The starting design is a 113-residue nanobody directed at 8-oxo-dGTP diphosphatase from Eubacteriales. It meets the enzyme with all three CDR loops and part of its framework.

Target sequence: MKHYYVTAAILINNGEILCMQRGPSKYEYVAYKYEFPGGKVEESESLEGCLQRELKEEMGIVVEIMPEQFFMTVEHSYPDFAITMHTYICPVNTREFIMHEHKDFKWLPKEKISVLDWADADKPIVESLLKSEVV

Starting nanobody: EVQLVESGGGVVQPGGSLRLSCVASRISIRKSIMAWYRQTPGNQRDWLATILGEDFLNYADSVKGRFTVSRDNAKNTVYLQMNSLRPEDTALYYCRDAINKYWGQGTLVTVSS

Predicted structure:
Amino acid sequence: MKHYYVTAAILINNGEILCMQRGPSKYEYVAYKYEFPGGKVEESESLEGCLQRELKEEMGIVVEIMPEQFFMTVEHSYPDFAITMHTYICPVNTREFIMHEHKDFKWLPKEKISVLDWADADKPIVESLLKSEVV
Amino acid sequence: EVQLVESGGGVVQPGGSLRLSCVASRISIRKSIMAWYRQTPGNQRDWLATILGEDFLNYADSVKGRFTVSRDNAKNTVYLQMNSLRPEDTALYYCRDAINKYWGQGTLVTVSS
């Protein structure tokens, strides 16, 4: 079974969290699901550096990711692959971005994010955010 | 304006303990990501510890098991309990508000015989 190491960003602006919808996928269990933006860690890349690169590539935004921003790690097994996902809280000054990869997005207050159809690996992050006083 | 004020630094012998405090004003630490960093002359600030909500505490490997970050929401204060101190822990210690991106002015810790 393939195992991917990924990073993801919990982007926060004005007390709301960015939730992004995936497009089509050959894996029905993630197609059109909501997720936190990010991507796969490449060889010799730090987690923070990976997330900075992925946000620039996927959304055209430049943000600094610091170790202090680490939120949690999720281990999840899908039918065809497993992932280890490291997440970071990323406060931003603007909601402006370019949507290169995702189908749709919503900025939502913490109390309303659970209404979305999240990919299974992202659900523990949603649950933890609901219990956290950070947002 | 957000203000972070560190205190509790001082001179201590190796193996000793100190408790640092960081009092915040104009923000609620409950709703922020609070962190401790330290800096030696000529070097960048090194991350030490972060407190995120009730359930999420992170530490740098260099201090794990010796330092404990905590907070008192009623006093709007973050603490760093430092045990088993070593000469290499000598540094200026900073409190950081990661959400609002503010730094305190620092408190000096000197570990020497």
């Amino acid at each position: 079974m393939k195992h991917y190491y990924v990073t993801a960003a919990i982007l926060i602006n004005n007390g709301e969290i960015l939730c992004m919808q995936r497009g089509p996928s050959k894996y029905e269990y993630v197609a059109y699901k909501y997720e936190f933006p990010g991507g796969k860690v490449e060889e010799s890349e730090s987690l923070e550096g990976c997330l900075q690169r992925e946000l620039k590539e996927e959304m055209g935004i430049v943000v600094e990711i610091m170790p202090e921003q680490f939120f949690m790690t999720v281990e999840h097994s899908y039918p065809d692959f497993a992932i280890t996902m490291h997440t970071y809280i990323c406060p931003v000054n603007t909601r402006e971005f370019i949507m290169h990869e995702h189908k749709d997005f919503k900025w939502l207050p913490k109390e309303k994010i659970s209404v979305l159809d999240w990919a299974d690996a992202d659900k523990p992050i949603v649950e933890s955010l609901l219990k956290s006083e950070v947002v | 304006e957000v203000q972070l004020v560190e205190s509790g630094g001082g001179v201590v012998q190796p193996g000793g303990s100190l408790r640092l405090s960081c009092v915040a004003s104009r923000i609620s630490i409950r709703k922020s990501i609070m962190a401790w960093y330290r800096q030696t002359p000529g070097n960048q600030r090194d991350w030490l510890a972060t407190i995120l909500g009730e359930d999420f505490l992170n530490y740098a490997d260099s201090v794990k098991g010796r330092f404990t970050v905590s907070r008192d929401n009623a006093k709007n204060t973050v603490y760093l309990q430092m045990n088993s101190l070593r000469p290499e822990d000598t540094a200026l210690y900073y409190c950081r508000d990661a959400i609002n991106k503010y730094w305190g002015q620092g408190t000096l810790v000197t570990v020497s015989s």

All structures and outcomes here are computed, and none has been confirmed by experiment. Numbering runs sequentially along each chain, without an antibody scheme, and residues belong to the nanobody unless marked as the target's.

Target Glu68, on a helix, is surrounded by Ala35, Tyr37, Trp47 and Ala98. It forms a hydrogen bond with Tyr37 and a salt bridge with Arg96, while Thr50 hydrogen-bonds to its backbone. In CDR2, Leu52 and Phe56 rest on target Phe71, and Asn58 on target Phe70. In CDR1, Ile33 lies against target Ile89 and Val134. Each design is made from, and compared with, the best so far, called the parent.

## Design 1

Q: Is the variant with Lys31 to Arg and Leu57 to Lys worse at binding than the parent?

A: No, it is predicted to be about equivalent. Neither position 31 in CDR1 nor position 57 in CDR2 holds a steady contact, before or after. Ile33 leaves target Val134 and Leu52 leaves target Phe71, at no evident cost. The parent stays.

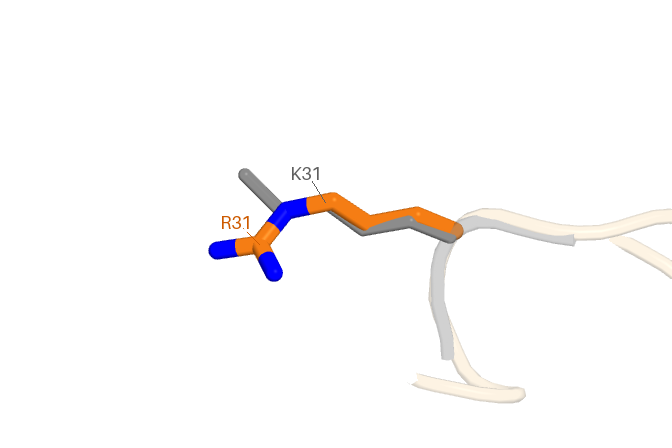
Lys31 to Arg, with the old binder laid onto the new pose, shows the old side chain in gray and the new in orange; target residues, blue in close-ups, are too distant to appear. Dashes in these pictures mark polar contacts in a single prediction; some don't hold up in repeat predictions, and the text doesn't count them.

## Design 2

Q: What is the impact of Ile99 to Gly on binding strength?

A: Predicted strength decreases, so the parent stays. Ile99 in CDR3 only grazes target Pro91, yet with glycine the complex cannot be placed reliably. Glycine's flexibility may unsettle the loop.

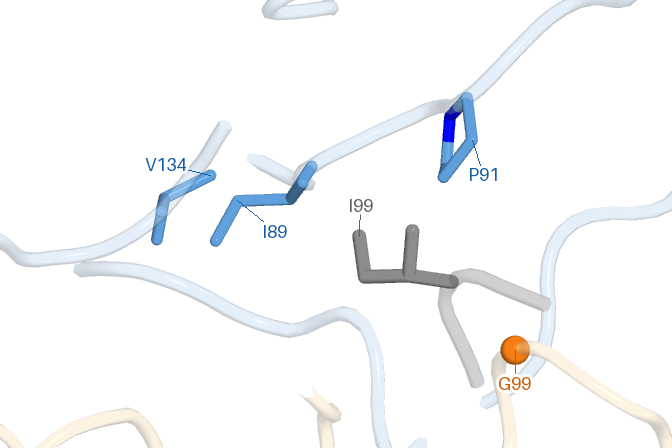
Ile99 to Gly, with target Ile89, Pro91 and Val134.

## Design 3

Q: Would swapping the parent for the variant with only Lys31 to Arg improve our hit?

A: No, the prediction is a lateral change, and the parent stays. Both side chains are long and positive, and neither engages the target steadily.

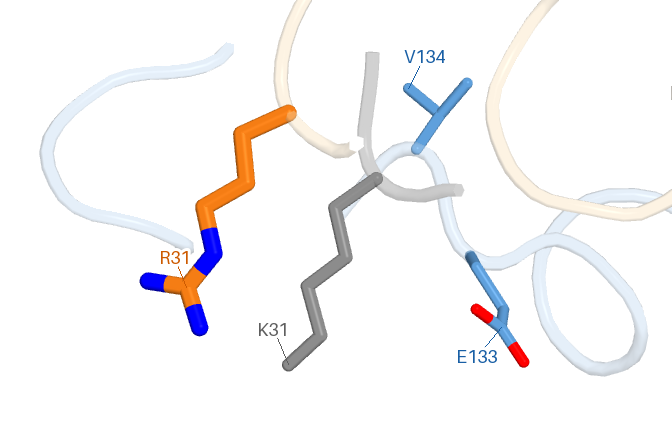
Lys31 to Arg, with target Glu133 and Val134.

## Design 4

Q: Which label fits Glu54 to Pro: beneficial, detrimental or neutral?

A: Beneficial, by a large predicted margin, and this becomes the parent. Position 54 in CDR2 makes no steady contact with either side chain, but nearby Phe56 now also reaches target Lys131 and Ser132. Proline restricts the backbone and may hold the loop in a helpful shape. Removing a negative charge near an acidic surface could also contribute.

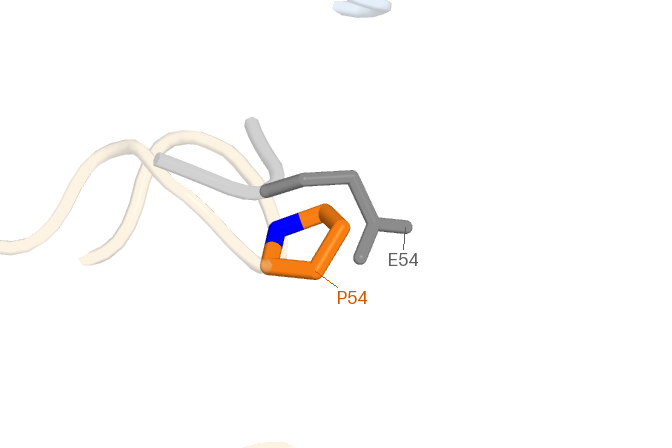
Glu54 to Pro, with no target residue near enough to draw.

## Design 5

Q: Could you tell me whether Arg30 to His with Asn58 to Thr binds more tightly or more loosely than the parent?

A: Far more loosely, as modelled, so neither is kept. In the parent, Arg30 in CDR1 forms a salt bridge with target Glu133, which the shorter, mostly neutral histidine only brushes. Thr58 still rests on target Phe70 but lacks asparagine's hydrogen bond to its backbone. Either loss could matter.

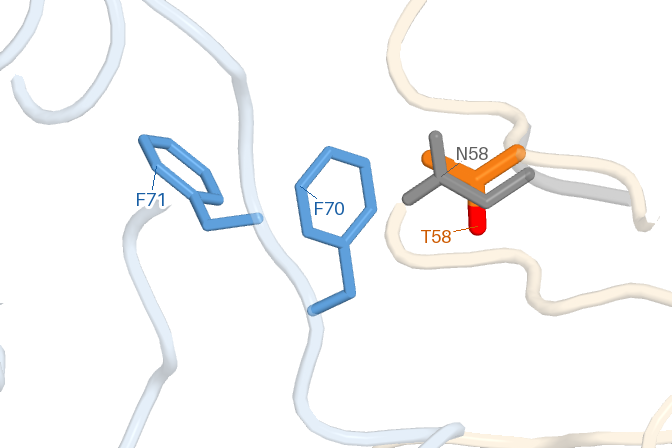
Asn58 to Thr, with target Phe70 and Phe71.

## Design 6

Q: Up, down or flat: how does Ser32 to Leu affect binding?

A: Down, in the prediction, and the parent stays. Ser32 in CDR1 lightly touches target Val134, whereas leucine finds no steady partner. Arg30 also loses its packing against target Glu133, suggesting that the bulky, nonpolar side chain disturbs the loop.

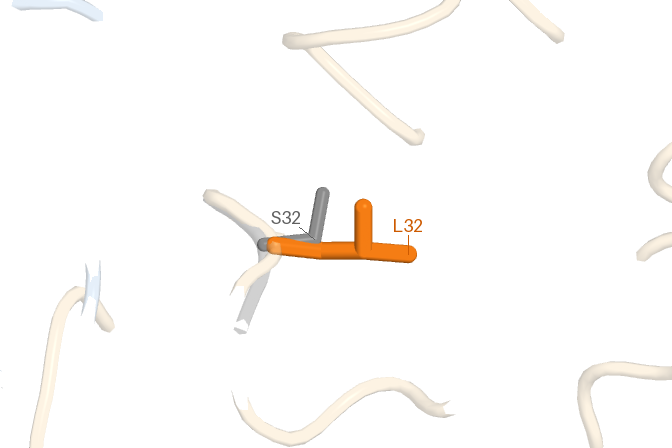
Ser32 to Leu, with no target residue near enough to draw.

## Design 7

Q: Is the variant with Arg30 to Lys and Leu52 to Tyr worse at binding than the parent?

A: Yes, it is predicted to be worse, and it is set aside. Lysine keeps the charge but loses the salt bridge to target Glu133. Tyr52 lies on target Ile89 and Val134 instead of target Phe71, apparently displacing Ile33 from both. Phe56 also leaves target Lys131. New contacts, including a salt bridge from Lys101 to target Glu64, do not compensate. The cost cannot be assigned to either substitution alone.

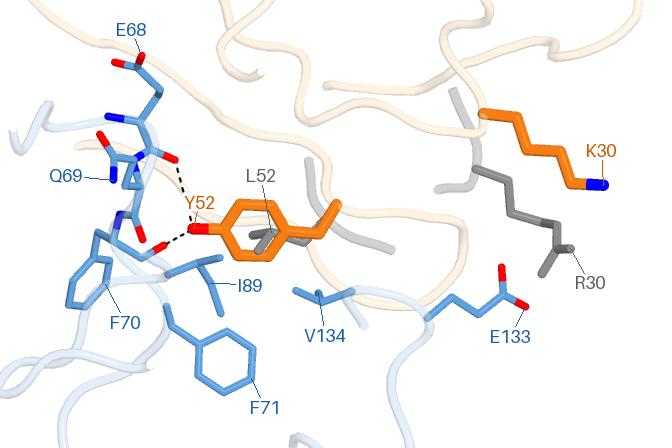
Leu52 to Tyr and Arg30 to Lys, with target residues including Phe71, Ile89, Glu133 and Val134.

## Design 8

Q: What does Ala98 to His do to binding strength?

A: Predicted strength decreases sharply, so the parent stays. Ala98 in CDR3 sits against target Glu68, and the histidine variant has no dependable binding arrangement. A ring probably needs more room than this enclosed spot offers.

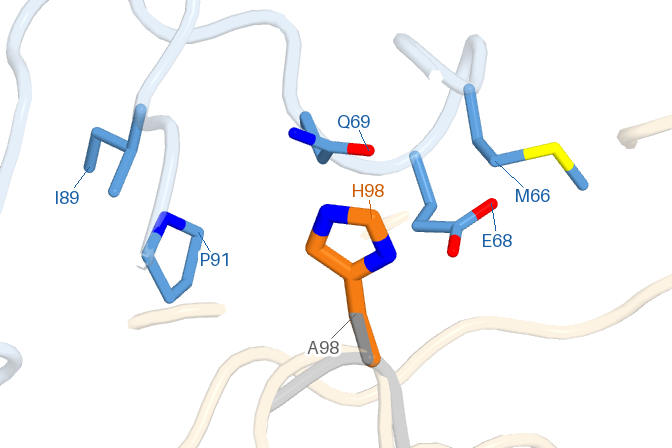
Ala98 to His, laid onto the parent's pose, with target Met66, Glu68, Gln69, Ile89 and Pro91.

## Design 9

Q: Would swapping the parent for the Thr50 to Val variant improve our hit?

A: No, it is a large predicted setback and is dropped. Thr50 in CDR2 hydrogen-bonds to the backbone of target Glu68. Valine has nearly the same shape but no hydroxyl, and the nanobody's placement becomes uncertain, which suggests that this bond matters.

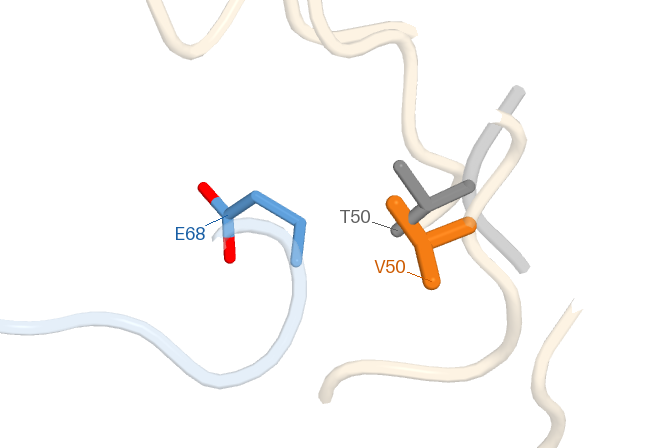
Thr50 to Val, with target Glu68.

## Design 10

Q: Is Thr50 to Glu beneficial, detrimental or neutral?

A: Strongly detrimental in the prediction, so threonine stays. No convincing complex emerges. Charged glutamate cannot donate a hydrogen bond as threonine can, and it probably crowds and repels target Glu68.

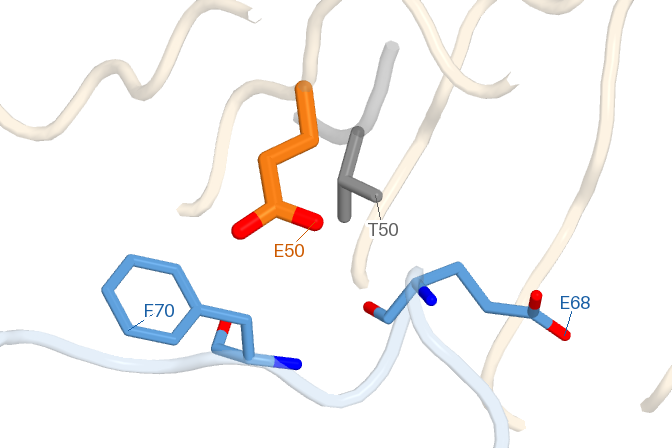
Thr50 to Glu, with target Glu68 and Phe70.

## Design 11

Q: Could you tell me whether Ser32 to Asn with Phe56 to Gln binds more tightly or more loosely than the parent?

A: More tightly, as modelled, and both substitutions carry forward. Asn32 grazes target Val134 just as serine does. Gln56 gives up the ring's contacts with target Phe71 and Lys131, but hydrogen-bonds to target Ser132 and the backbone of target Ser128. Ile33 meanwhile trades target Val134 for target Glu68. An amide plausibly suits this polar helix end, although neither substitution is tested alone.

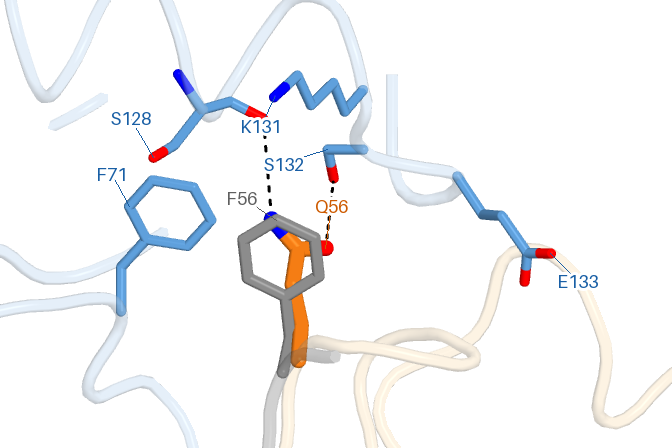
Phe56 to Gln, with target Phe71, Ser128, Lys131, Ser132 and Glu133.

## Design 12

Q: Up, down or flat: how does Ala98 to Gly affect binding?

A: Up, by prediction, and this becomes the parent. Removing the methyl group leaves only a light touch on target Glu68, while Lys31 gains a backbone hydrogen bond with target Glu133. Together with the histidine result, this suggests that less bulk here lets the nanobody settle better.

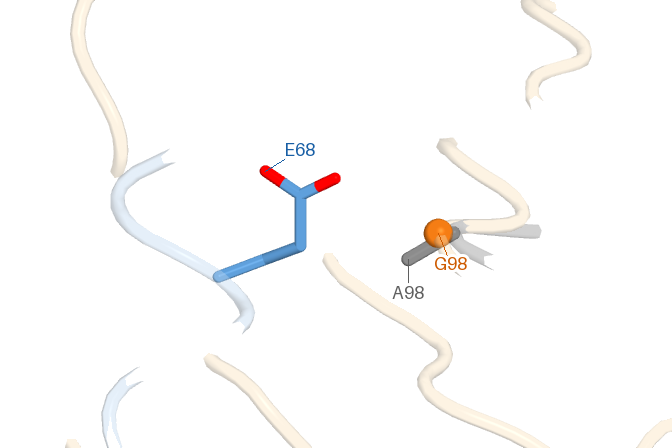
Ala98 to Gly, with target Glu68.

## Design 13

Q: Is the Asn58 to Pro variant worse at binding than the parent?

A: Yes, it is expected to be worse, so the parent stays. Proline still touches target Phe70 but cannot reproduce asparagine's hydrogen bonds to the backbone of target Phe70 and Phe71. Lys31 also lets go of target Glu133. Added packing elsewhere, such as Ile33 on target Pro91, seems a poor exchange.

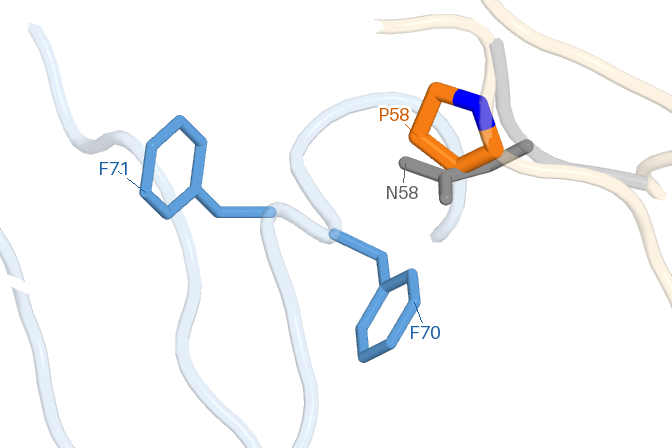
Asn58 to Pro, with target Phe70 and Phe71.

## Design 14

Q: What is the impact of Ile99 to Asp on binding strength?

A: Computed strength decreases greatly, and isoleucine stays. The faint contact with target Pro91 disappears, as do the hydrogen bonds from Lys31 to target Glu133 and from Gln56 to target Ser132. Since glycine also fares poorly here, isoleucine's nonpolar bulk may support CDR3 in a way its target contact does not reveal.

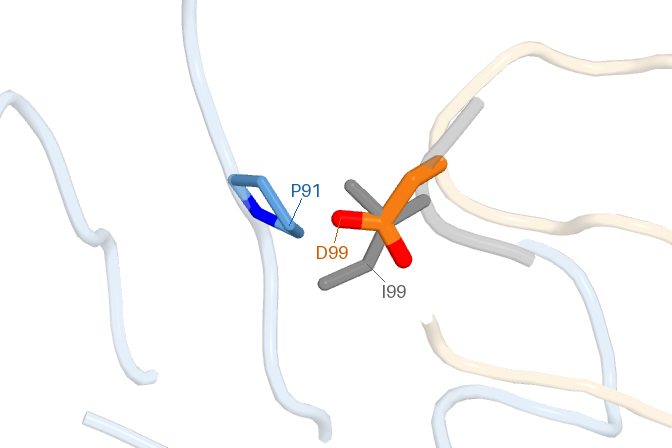
Ile99 to Asp, with target Pro91.

## Design 15

Q: Would swapping the parent for the Ala35 to Tyr variant improve our hit?

A: No, a major setback is predicted, and the parent stays. Ala35 in CDR1 fits against target Glu68, whereas the tyrosine variant cannot be positioned with confidence. The large ring likely occupies space that the target's glutamate needs.

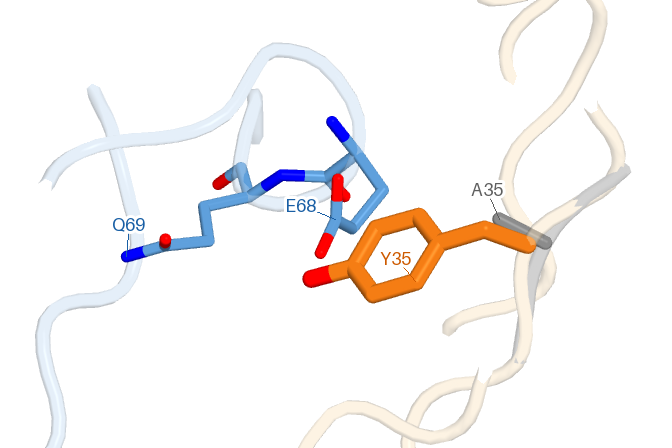
Ala35 to Tyr, laid onto the parent's pose, with target Glu68 and Gln69.

## Design 16

Q: Which label fits Ile33 to His: beneficial, detrimental or neutral?

A: Detrimental, by a wide predicted margin, so it is dropped. Ile33 spans target Glu68, Gln69 and Ile89. Histidine keeps only the last of these and adds target Val134, while Lys31 loses its backbone hydrogen bond with target Glu133. A flat, polar ring seems to fill this partly nonpolar site less well than a branched hydrocarbon.

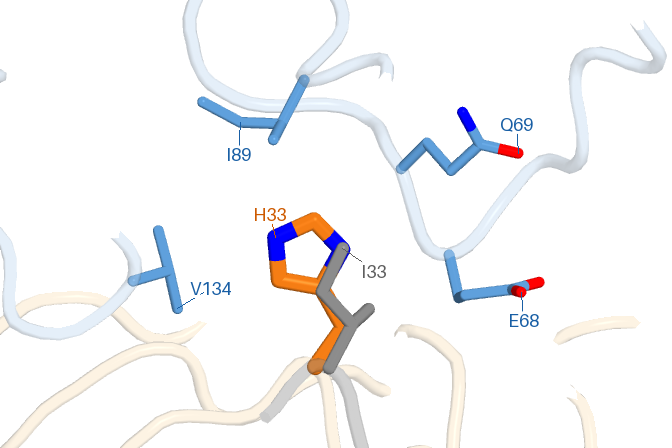
Ile33 to His, with target Glu68, Gln69, Ile89 and Val134.

## Design 17

Q: Made in the current parent, does Lys31 to Arg bind more tightly or more loosely?

A: Neither; it is predicted to bind about as well, and the parent stays. Position 31 now touches target Glu133, and both residues make the same packing contact and backbone hydrogen bond, which probably explains the tolerance. Leu52 gains a contact with target Ile89 without evident benefit.

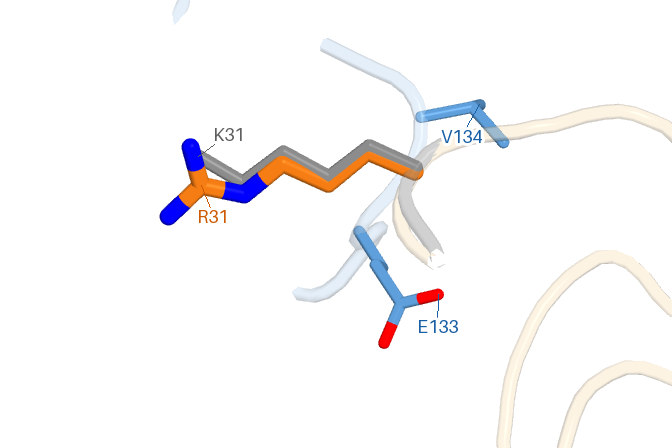
Lys31 to Arg, with target Glu133 and Val134.

## The resulting nanobody

The best overall is design 12, which carries Ser32 to Asn, Glu54 to Pro, Phe56 to Gln and Ala98 to Gly. It is predicted to bind far better than the start, with a confidently modelled interface.

Final nanobody: EVQLVESGGGVVQPGGSLRLSCVASRISIRKNIMAWYRQTPGNQRDWLATILGPDQLNYADSVKGRFTVSRDNAKNTVYLQMNSLRPEDTALYYCRDGINKYWGQGTLVTVSS

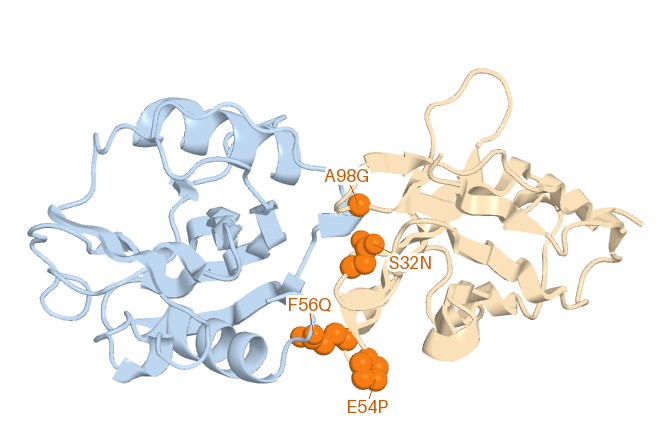
The final complex, with the target in pale blue, the nanobody in pale orange and side chains that differ from the start as orange spheres.

## What this target wants

The predictions favor a snug pocket around target Glu68, with hydroxyls from Tyr37 and Thr50, a positive charge from Arg96 and an aromatic wall from Trp47. Its lining is best kept small, with alanine at 35 and glycine at 98.

Around this pocket they favor branched, nonpolar side chains: Ile33 on target Ile89, Leu52 on target Phe71 and Val134, and Ile99 near target Pro91. Amides supply hydrogen bonds, from Asn58 to the backbone of target Phe70 and Phe71 and from Gln56 to target Ser132, though Gln56 is tested only alongside Asn32. Target Glu133 is held in the final model by Lys31, where arginine serves equally, and by a salt bridge from framework Arg71. Proline at 54 is strongly favored, perhaps for shaping CDR2.

The predictions disfavor rings at 35 or 98, valine or glutamate at 50, histidine at 33, leucine at 32, proline at 58, and glycine or aspartate at 99.